# A minibinder against the RuvA-type domain of a bacterial Holliday junction DNA helicase

Target: MIDELKGILEKKSLTHAIIFVGGVGYKLKMSINGLESLPSNGKDVHVLTHLHVREDILDLYGFFDPVERNTFSLLISISGIGPKLALTILSGIEPGQLKDKVINGMLLL

Starting minibinder: QYYIETKIYRDENGNLVEKTETYDLDKSKGYYDDENPKLKGVFIDDDGILYALLREKDMYILISLPLQ

Computed backbone of the complex, before any changes:
Amino acid sequence: MIDELKGILEKKSLTHAIIFVGGVGYKLKMSINGLESLPSNGKDVHVLTHLHVREDILDLYGFFDPVERNTFSLLISISGIGPKLALTILSGIEPGQLKDKVINGMLLL
Amino acid sequence: QYYIETKIYRDENGNLVEKTETYDLDKSKGYYDDENPKLKGVFIDDDGILYALLREKDMYILISLPLQ
């Protein structure tokens, strides 16, 4: 239904952004990294979206590239992983250093 | 498309237990409360597999997800 938005960044916060398109303000939920990557208010933005629809939920998630959006879609298909945790996972990806911490983080081993 | 779940915890005797299962992704699944489990770390290896380490109380959960 809604696959992407191209418009003007109206405002951003720590949890979401408002993109104004043709007289409509769309509320986008994004990762913290994504929100920090947005330009200043009033600038042009182009984002890919994921429309998340459940019985009592209608949320729009925003991404800058298709790989990130596809990864989000895979993550929320895992039992126990919802959209908020999936965004946190996407923001938390760290090379090499984390692999060592995961291995040694099983210090409970 | 599948993912692997490895649960790591200590049993009643203090012994470390590791339980691994493979699941198919279910695109129709409902979602849980996002406040648990907590994320402890994430990386992607050279083969394009995402590893996410989650913590729920005294249990670690490692999710292994091929991204293609």
């Amino acid at each position: 239904m809604i696959d992407e938005l191209k418009g003007i960044l109206e405002k951003k916060s720590l949890t979401h952004a408002i993109i104004f398109v043709g007289g409509v303000g769309y509320k986008l939920k994004m990762s913290i990294n994504g929100l920090e990557s947005l330009p200043s208010n009033g600038k042009d933005v182009h984002v890919l979206t994921h429309l998340h629809v459940r019985e009592d939920i209608l949320d729009l998630y925003g991404f800058f590239d298709p790989v990130e959006r596809n990864t989000f879609s895979l993550l929320i298909s895992i039992s126990g992983i919802g959209p908020k945790l999936a965004l946190t996972i996407l923001s938390g990806i760290e090379p090499g250093q984390l692999k060592d911490k995961v291995i040694n983080g099983m210090l409970l081993l | 498309q599948y993912y692997i779940e490895t649960k790591i915890y200590r049993d009643e005797n203090g012994n470390l237990v590791e339980k691994t299962e493979t699941y198919d992704l279910d695109k129709s699944k409902g979602y849980y409360d996002d406040e648990n489990p907590k994320l402890k770390g994430v990386f992607i290896d050279d083969d394009g597999i995402l590893y996410a380490l989650l913590r729920e109380k005294d249990m670690y959960i490692l999710i292994s997800l091929p991204l293609q």

All structures and binding effects described here were computed, not measured.

## The binder's long loop and middle strands

Trial 1 combined Y32R, at a loop residue resting on target G80, with Y60K, at a strand 5 residue grazing target G105 and L108. The binder was predicted to be far looser than the starting design. No reliable pose emerged; the added positive charges may have been unwelcome, although neither was tested alone.

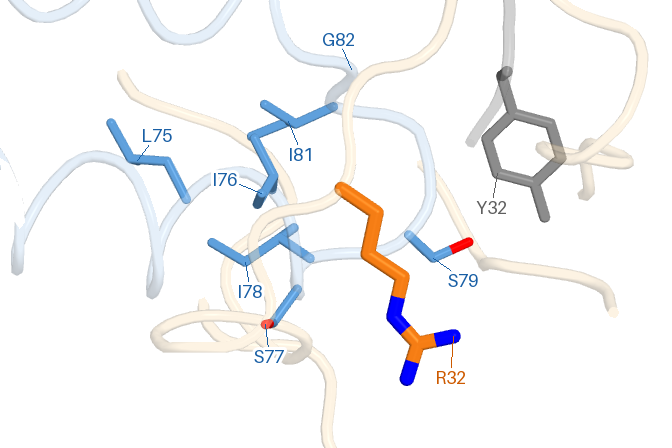
Y32R overlaid on the earlier pose near target I76, S77 and G82, with the old side chain gray, the new one orange and target residues blue. The close-ups each come from a single predicted structure, whose polar contacts are dashed; the text goes by what most predictions agree on, which may be fewer bonds.

Trial 2 made Y3F in strand 1, against target I78, and A52Y in strand 4, just reaching target I89. The pair badly hurt predicted binding. The complex became uncertain, perhaps because tyrosine needed much more room than alanine.

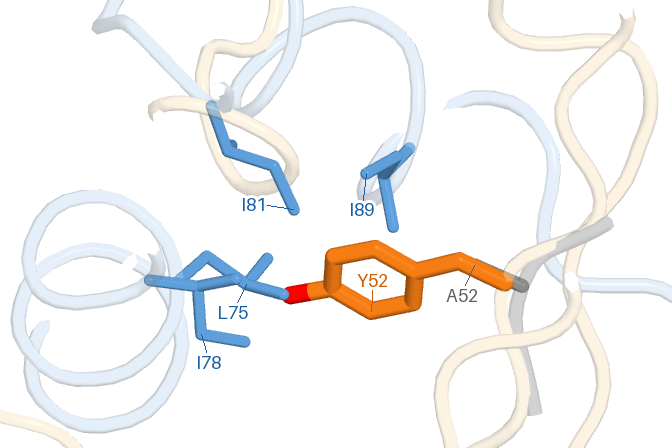
A52Y overlaid on the earlier pose near target L75, I78, I81 and I89.

Trial 3 made V42M and L53V. Binder V42, in strand 3, lay against target I89, G92 and I93 and formed a backbone hydrogen bond with E94, while binder L53, in strand 4, met target V102. With both mutations, modelled binding appeared greatly diminished. No pose was convincing, possibly because lengthening one side chain and shortening the other spoiled the fit.

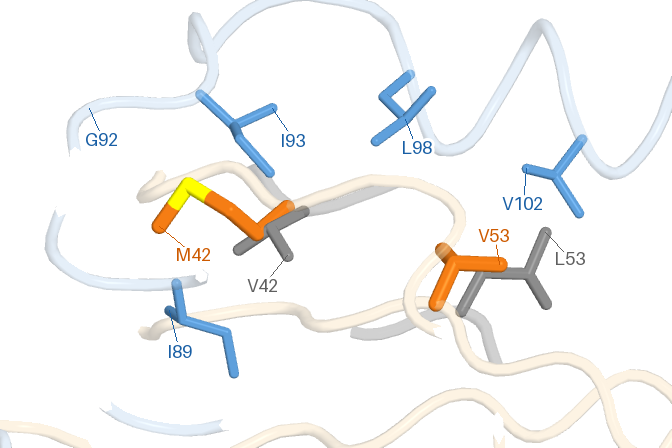
V42M and L53V near target I89, G92, I93 and V102.

Trial 4 paired P37R, at a loop proline touching target L85, with V42A. The binder was predicted to be tighter, and this became the best design so far. R37 reached target G80, while A42 kept I93 and the backbone bond to E94. Binder D34 gained a hydrogen bond to the target L85 backbone, and binder L50 moved from target I89 to L75 and I93. A smaller side chain or a freer loop may have let the binder settle differently.

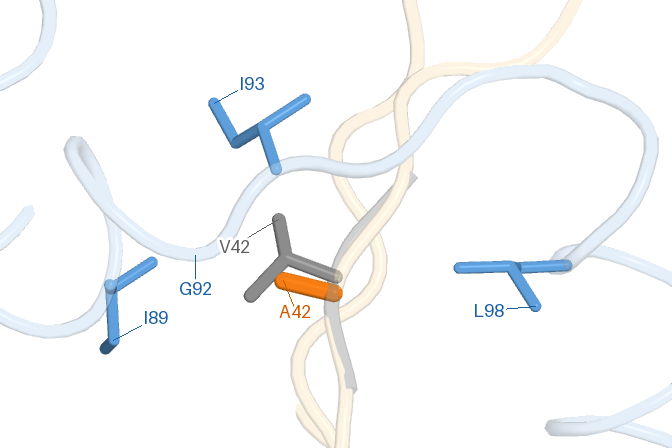
V42A beside target I89, G92 and I93.

Trial 5, built on that design, made R10P, D34T, A42V and D45E. Binder R10 and D45 only brushed target L109 and K99, D34 hydrogen-bonded to the backbone of target G82, K84 and L85, and A42 sat on I93. The set sharply weakened predicted binding. No dependable pose remained. Valine at 42 had been accommodated originally, so a proline in strand 1 or the lost aspartate seemed likelier causes.

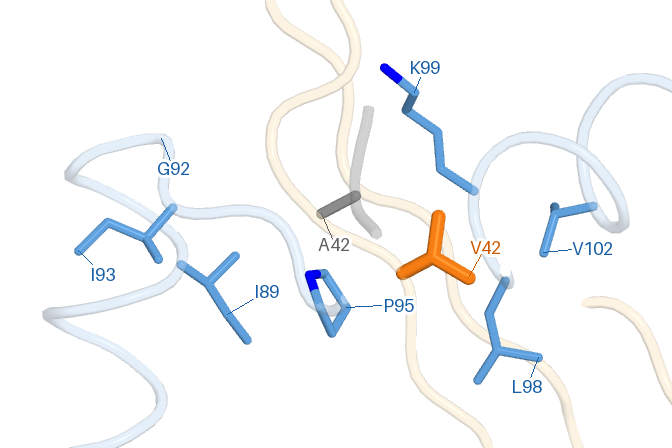
A42V near target I89, G92, I93 and L98.

## The hydrophobic face of the binder's sheet

Trial 6 made I44L, I63Y, L65N and L67E, whose original residues covered target I93, I78, the L74–L75 pair and T71, respectively. Computed binding appeared much diminished. The binder had no clear placement, plausibly because polar and charged groups now faced a largely nonpolar surface.

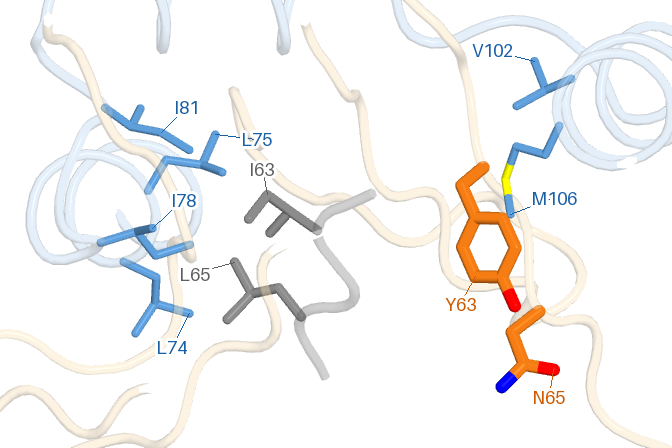
I63Y and L65N overlaid on the earlier pose near target L74, L75 and I78.

Trial 7 made R10Q, D34G and A42L, at the sites facing target L109, the G82–L85 backbone and I93, plus L50Q, where leucine touched target L75 and I93. Predicted binding was about on par with the best design so far, which was retained. The pose changed, however: Q10 met target V67, L42 met V102 and L107, and G34 and Q50 made no lasting contact. The tie therefore said little about what the original pose tolerated.

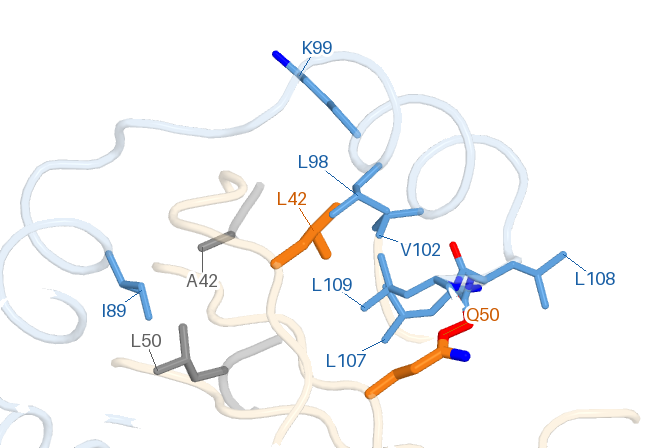
A42L and L50Q with target I89, K99, V102 and L107.

Trial 8 made L39K, A42G, Y60E and I63F, replacing residues that rested on target T88 and I89, on I93, on L109 and on I78, respectively. These greatly hurt modelled binding. No trustworthy pose was found. Charges at two hydrophobic contacts could explain this, as could a glycine loosening strand 3.

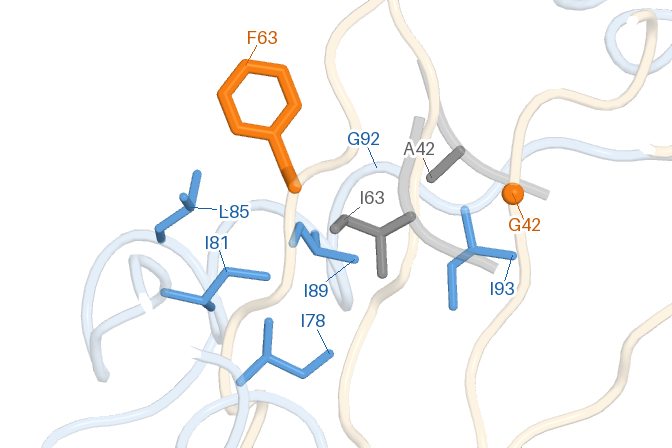
A42G and I63F overlaid on the earlier pose near target I78, I89 and I93.

## Around target R54 and the T88 helix

Trial 9 made E18R, G30S, Y32E and L39F. Binder E18 and G30 had no persistent target contact, Y32 lay against target R54, G82 and P83, and L39 covered T88 and I89. Predicted binding appeared enhanced, and all four mutations were carried into the new best design so far.

E32 formed a salt bridge with target R54 and a hydrogen bond with H52. S30 hydrogen-bonded to R54 and touched I76, F39 extended its coverage to G92, and R18 made no steady contact. Binder K29 and Y31 gained backbone hydrogen bonds to target S77 and I76, while D33 now held the G82–L85 backbone site previously occupied by D34. Charge pairing and broader packing probably helped, but no mutation could be credited individually.

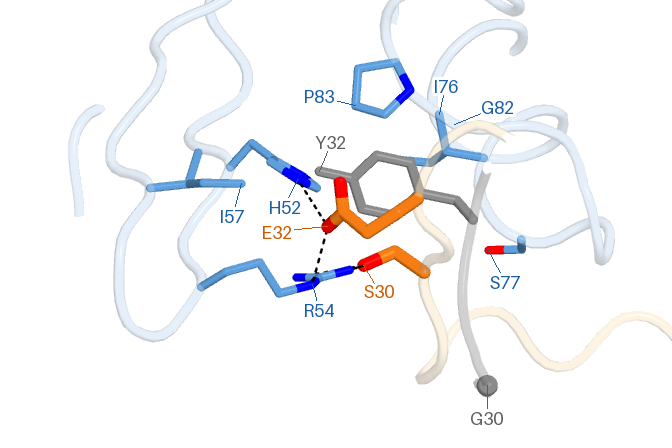
Y32E and G30S beside target H52, R54 and I76.

Trial 10 made K29M, at the residue whose backbone bonded to target S77, and F39W, over target T88, I89 and G92. The binder was predicted to be far looser than the best design so far. M29 lost its contact, W39 no longer reached G92, and binder S30 and R37 slipped off target I76 and G80. The larger ring may have fitted poorly, or the lysine substitution may have unsettled the loop.

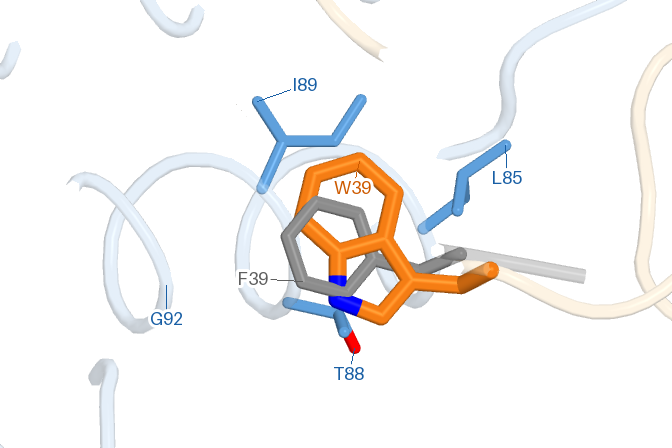
F39W against target L85, T88, I89 and G92.

## The target's C-terminal end and the G82 turn

Trial 11 made L53I, against target V102 and M106, and D58I, in a loop skimming target L109. The pair was very damaging to predicted binding. The pose became unreliable. As in trial 3, a β-branched residue had replaced L53, suggesting that leucine's shape mattered, though both trials included another mutation.

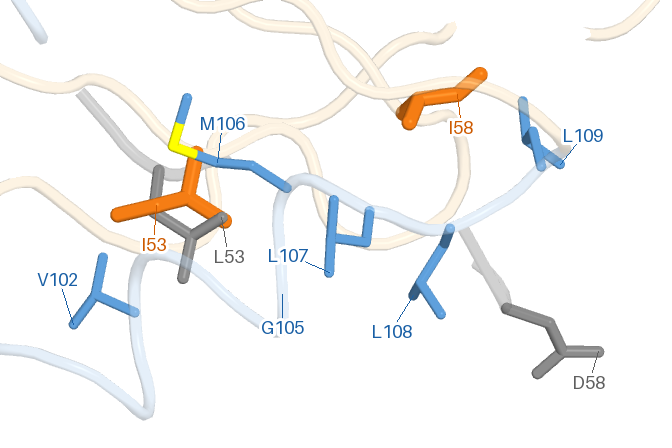
L53I and D58I near target V102, M106 and L109.

Trial 12 made R10L, R18W, Y31L and D33Q. Binder R10 hydrogen-bonded to the target L109 backbone, R18 had no stable contact, Y31 lay along target I76 to S79, and D33 bonded to the backbone of G82, K84 and L85. Modelled binding appeared severely diminished. The binder shifted pose, with L10 on target V67 and the other three out of steady contact. Aspartate suits the exposed amides at the start of a helix, as around target K84, so an anchor was probably lost.

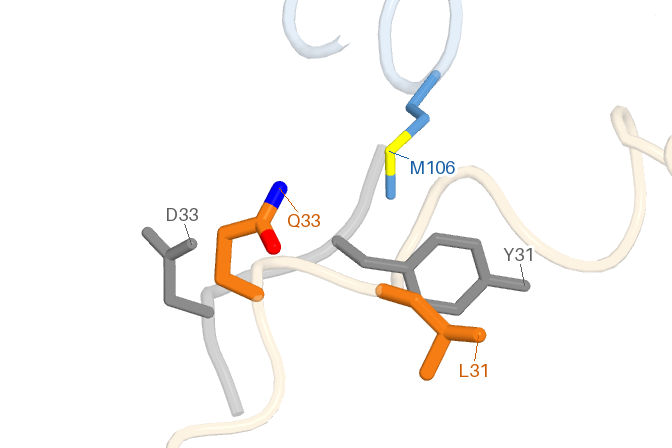
Y31L and D33Q near target M106, with the old binder overlaid on the new pose.

Trial 13 made I8P in strand 1, against target M106 and L109, and A52D, against target I89. The binder was predicted to be much looser. It found no credible pose; proline probably disrupted the strand, and burying aspartate against isoleucine would be costly.

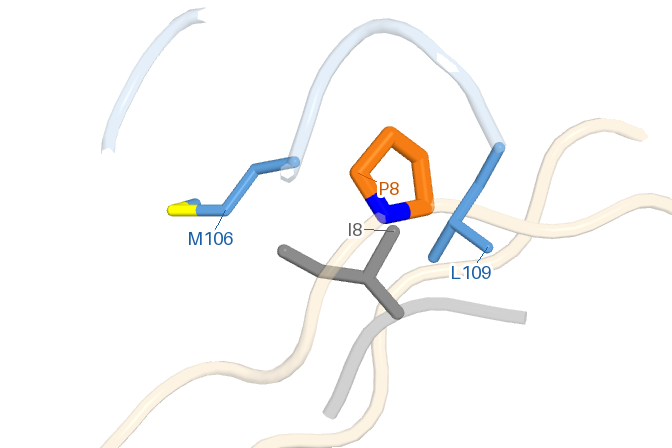
I8P overlaid on the earlier pose near target M106 and L109.

Trial 14 made Y3L, D33T, A52T and Y60M, at residues contacting target I78, the G82–L85 backbone, I89 and L109, respectively. Together they strongly reduced predicted binding. T52 and M60 kept their partners, but L3 and T33 did not, and other contacts with target L74 and S77 vanished. This pointed toward positions 3 and 33 without separating them.

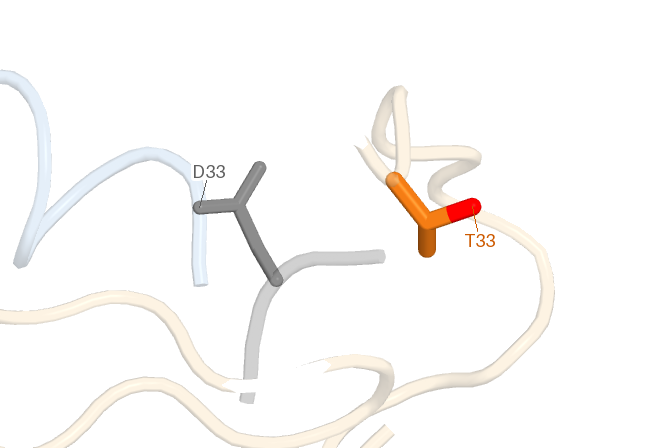
D33T, with the old binder overlaid on the new pose and no target residue close enough to draw.

## The target's helical surface from T71 to M106

Trial 15 made I8M, S30L, E32H and F39Q. Binder I8 touched target M106 and L109, S30 and E32 held R54, and F39 covered T88, I89 and G92. Computed binding appeared drastically diminished. No pose held up, consistent with removing both polar partners of R54 along with an aromatic contact.

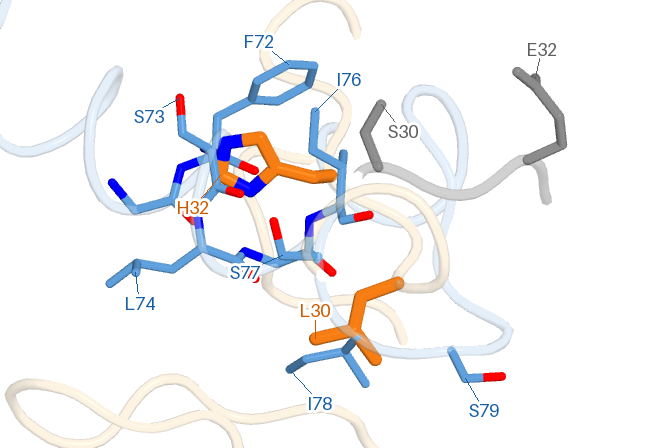
E32H and S30L overlaid on the earlier pose near target S73, I76 and S77.

Trial 16 made L54Y in strand 4, against target I81 and L85, and L62A in strand 5, which had no regular target contact. The binder was predicted to be far looser. Y54 kept both partners and A62 touched target M106, but binder L53 and I63 lost target V102 and I78. Tyrosine may have propped the sheet away, or alanine may have weakened its internal packing.

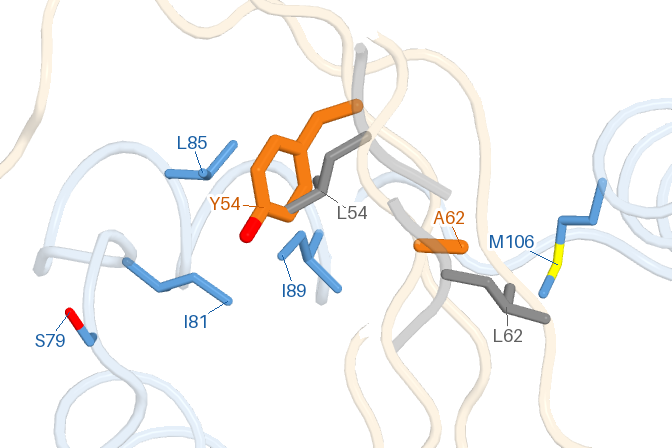
L54Y and L62A near target I81, L85 and M106.

Trial 17 made F39S, over target T88, I89 and G92, and L65Y, against target L74 and L75. The pair markedly hurt predicted binding. S39 retained only T88, Y65 retained only L74, and binder L67 left target T71. Serine was probably too small to cover the helix, and tyrosine may have been too bulky.

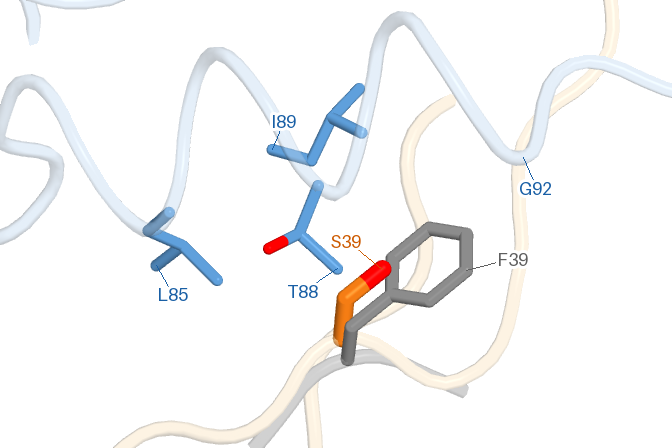
F39S beside target T88, I89 and G92.

## The assembled interface

The best design overall came from trial 9 and carried E18R, G30S, Y32E, P37R, L39F and V42A. It had a confidently modelled interface and was predicted to bind far better than the start.

Final minibinder: QYYIETKIYRDENGNLVRKTETYDLDKSKSYEDDENRKFKGAFIDDDGILYALLREKDMYILISLPLQ

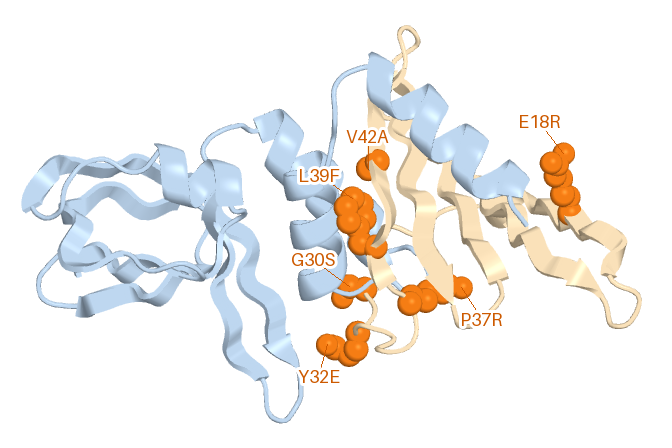
The final complex, with the target pale blue, the binder pale orange and side chains that differ from the start as orange spheres.

The predictions favored a hydrophobic sheet laid across the target's helices: binder I63 and L65 on target I78, L74 and L75, L54 on I81 and L85, L53 on V102 and M106, and I8 on M106 and L109. They also favored phenylalanine at 39 over target T88 to G92, alanine at 52 against I89, and alanine at 42, where the backbone paired with target E94.

In the binder's loop, they favored serine at 30 and glutamate at 32 for target R54, tyrosine at 31 along I76 to S79, and aspartate at 33 for the G82–L85 backbone. They argued against charges on the hydrophobic face, prolines in strand 1, larger aromatics at 39, 52, 54 and 65, and removal of the loop's polar anchors. Because every trial combined mutations, these preferences remained inferences.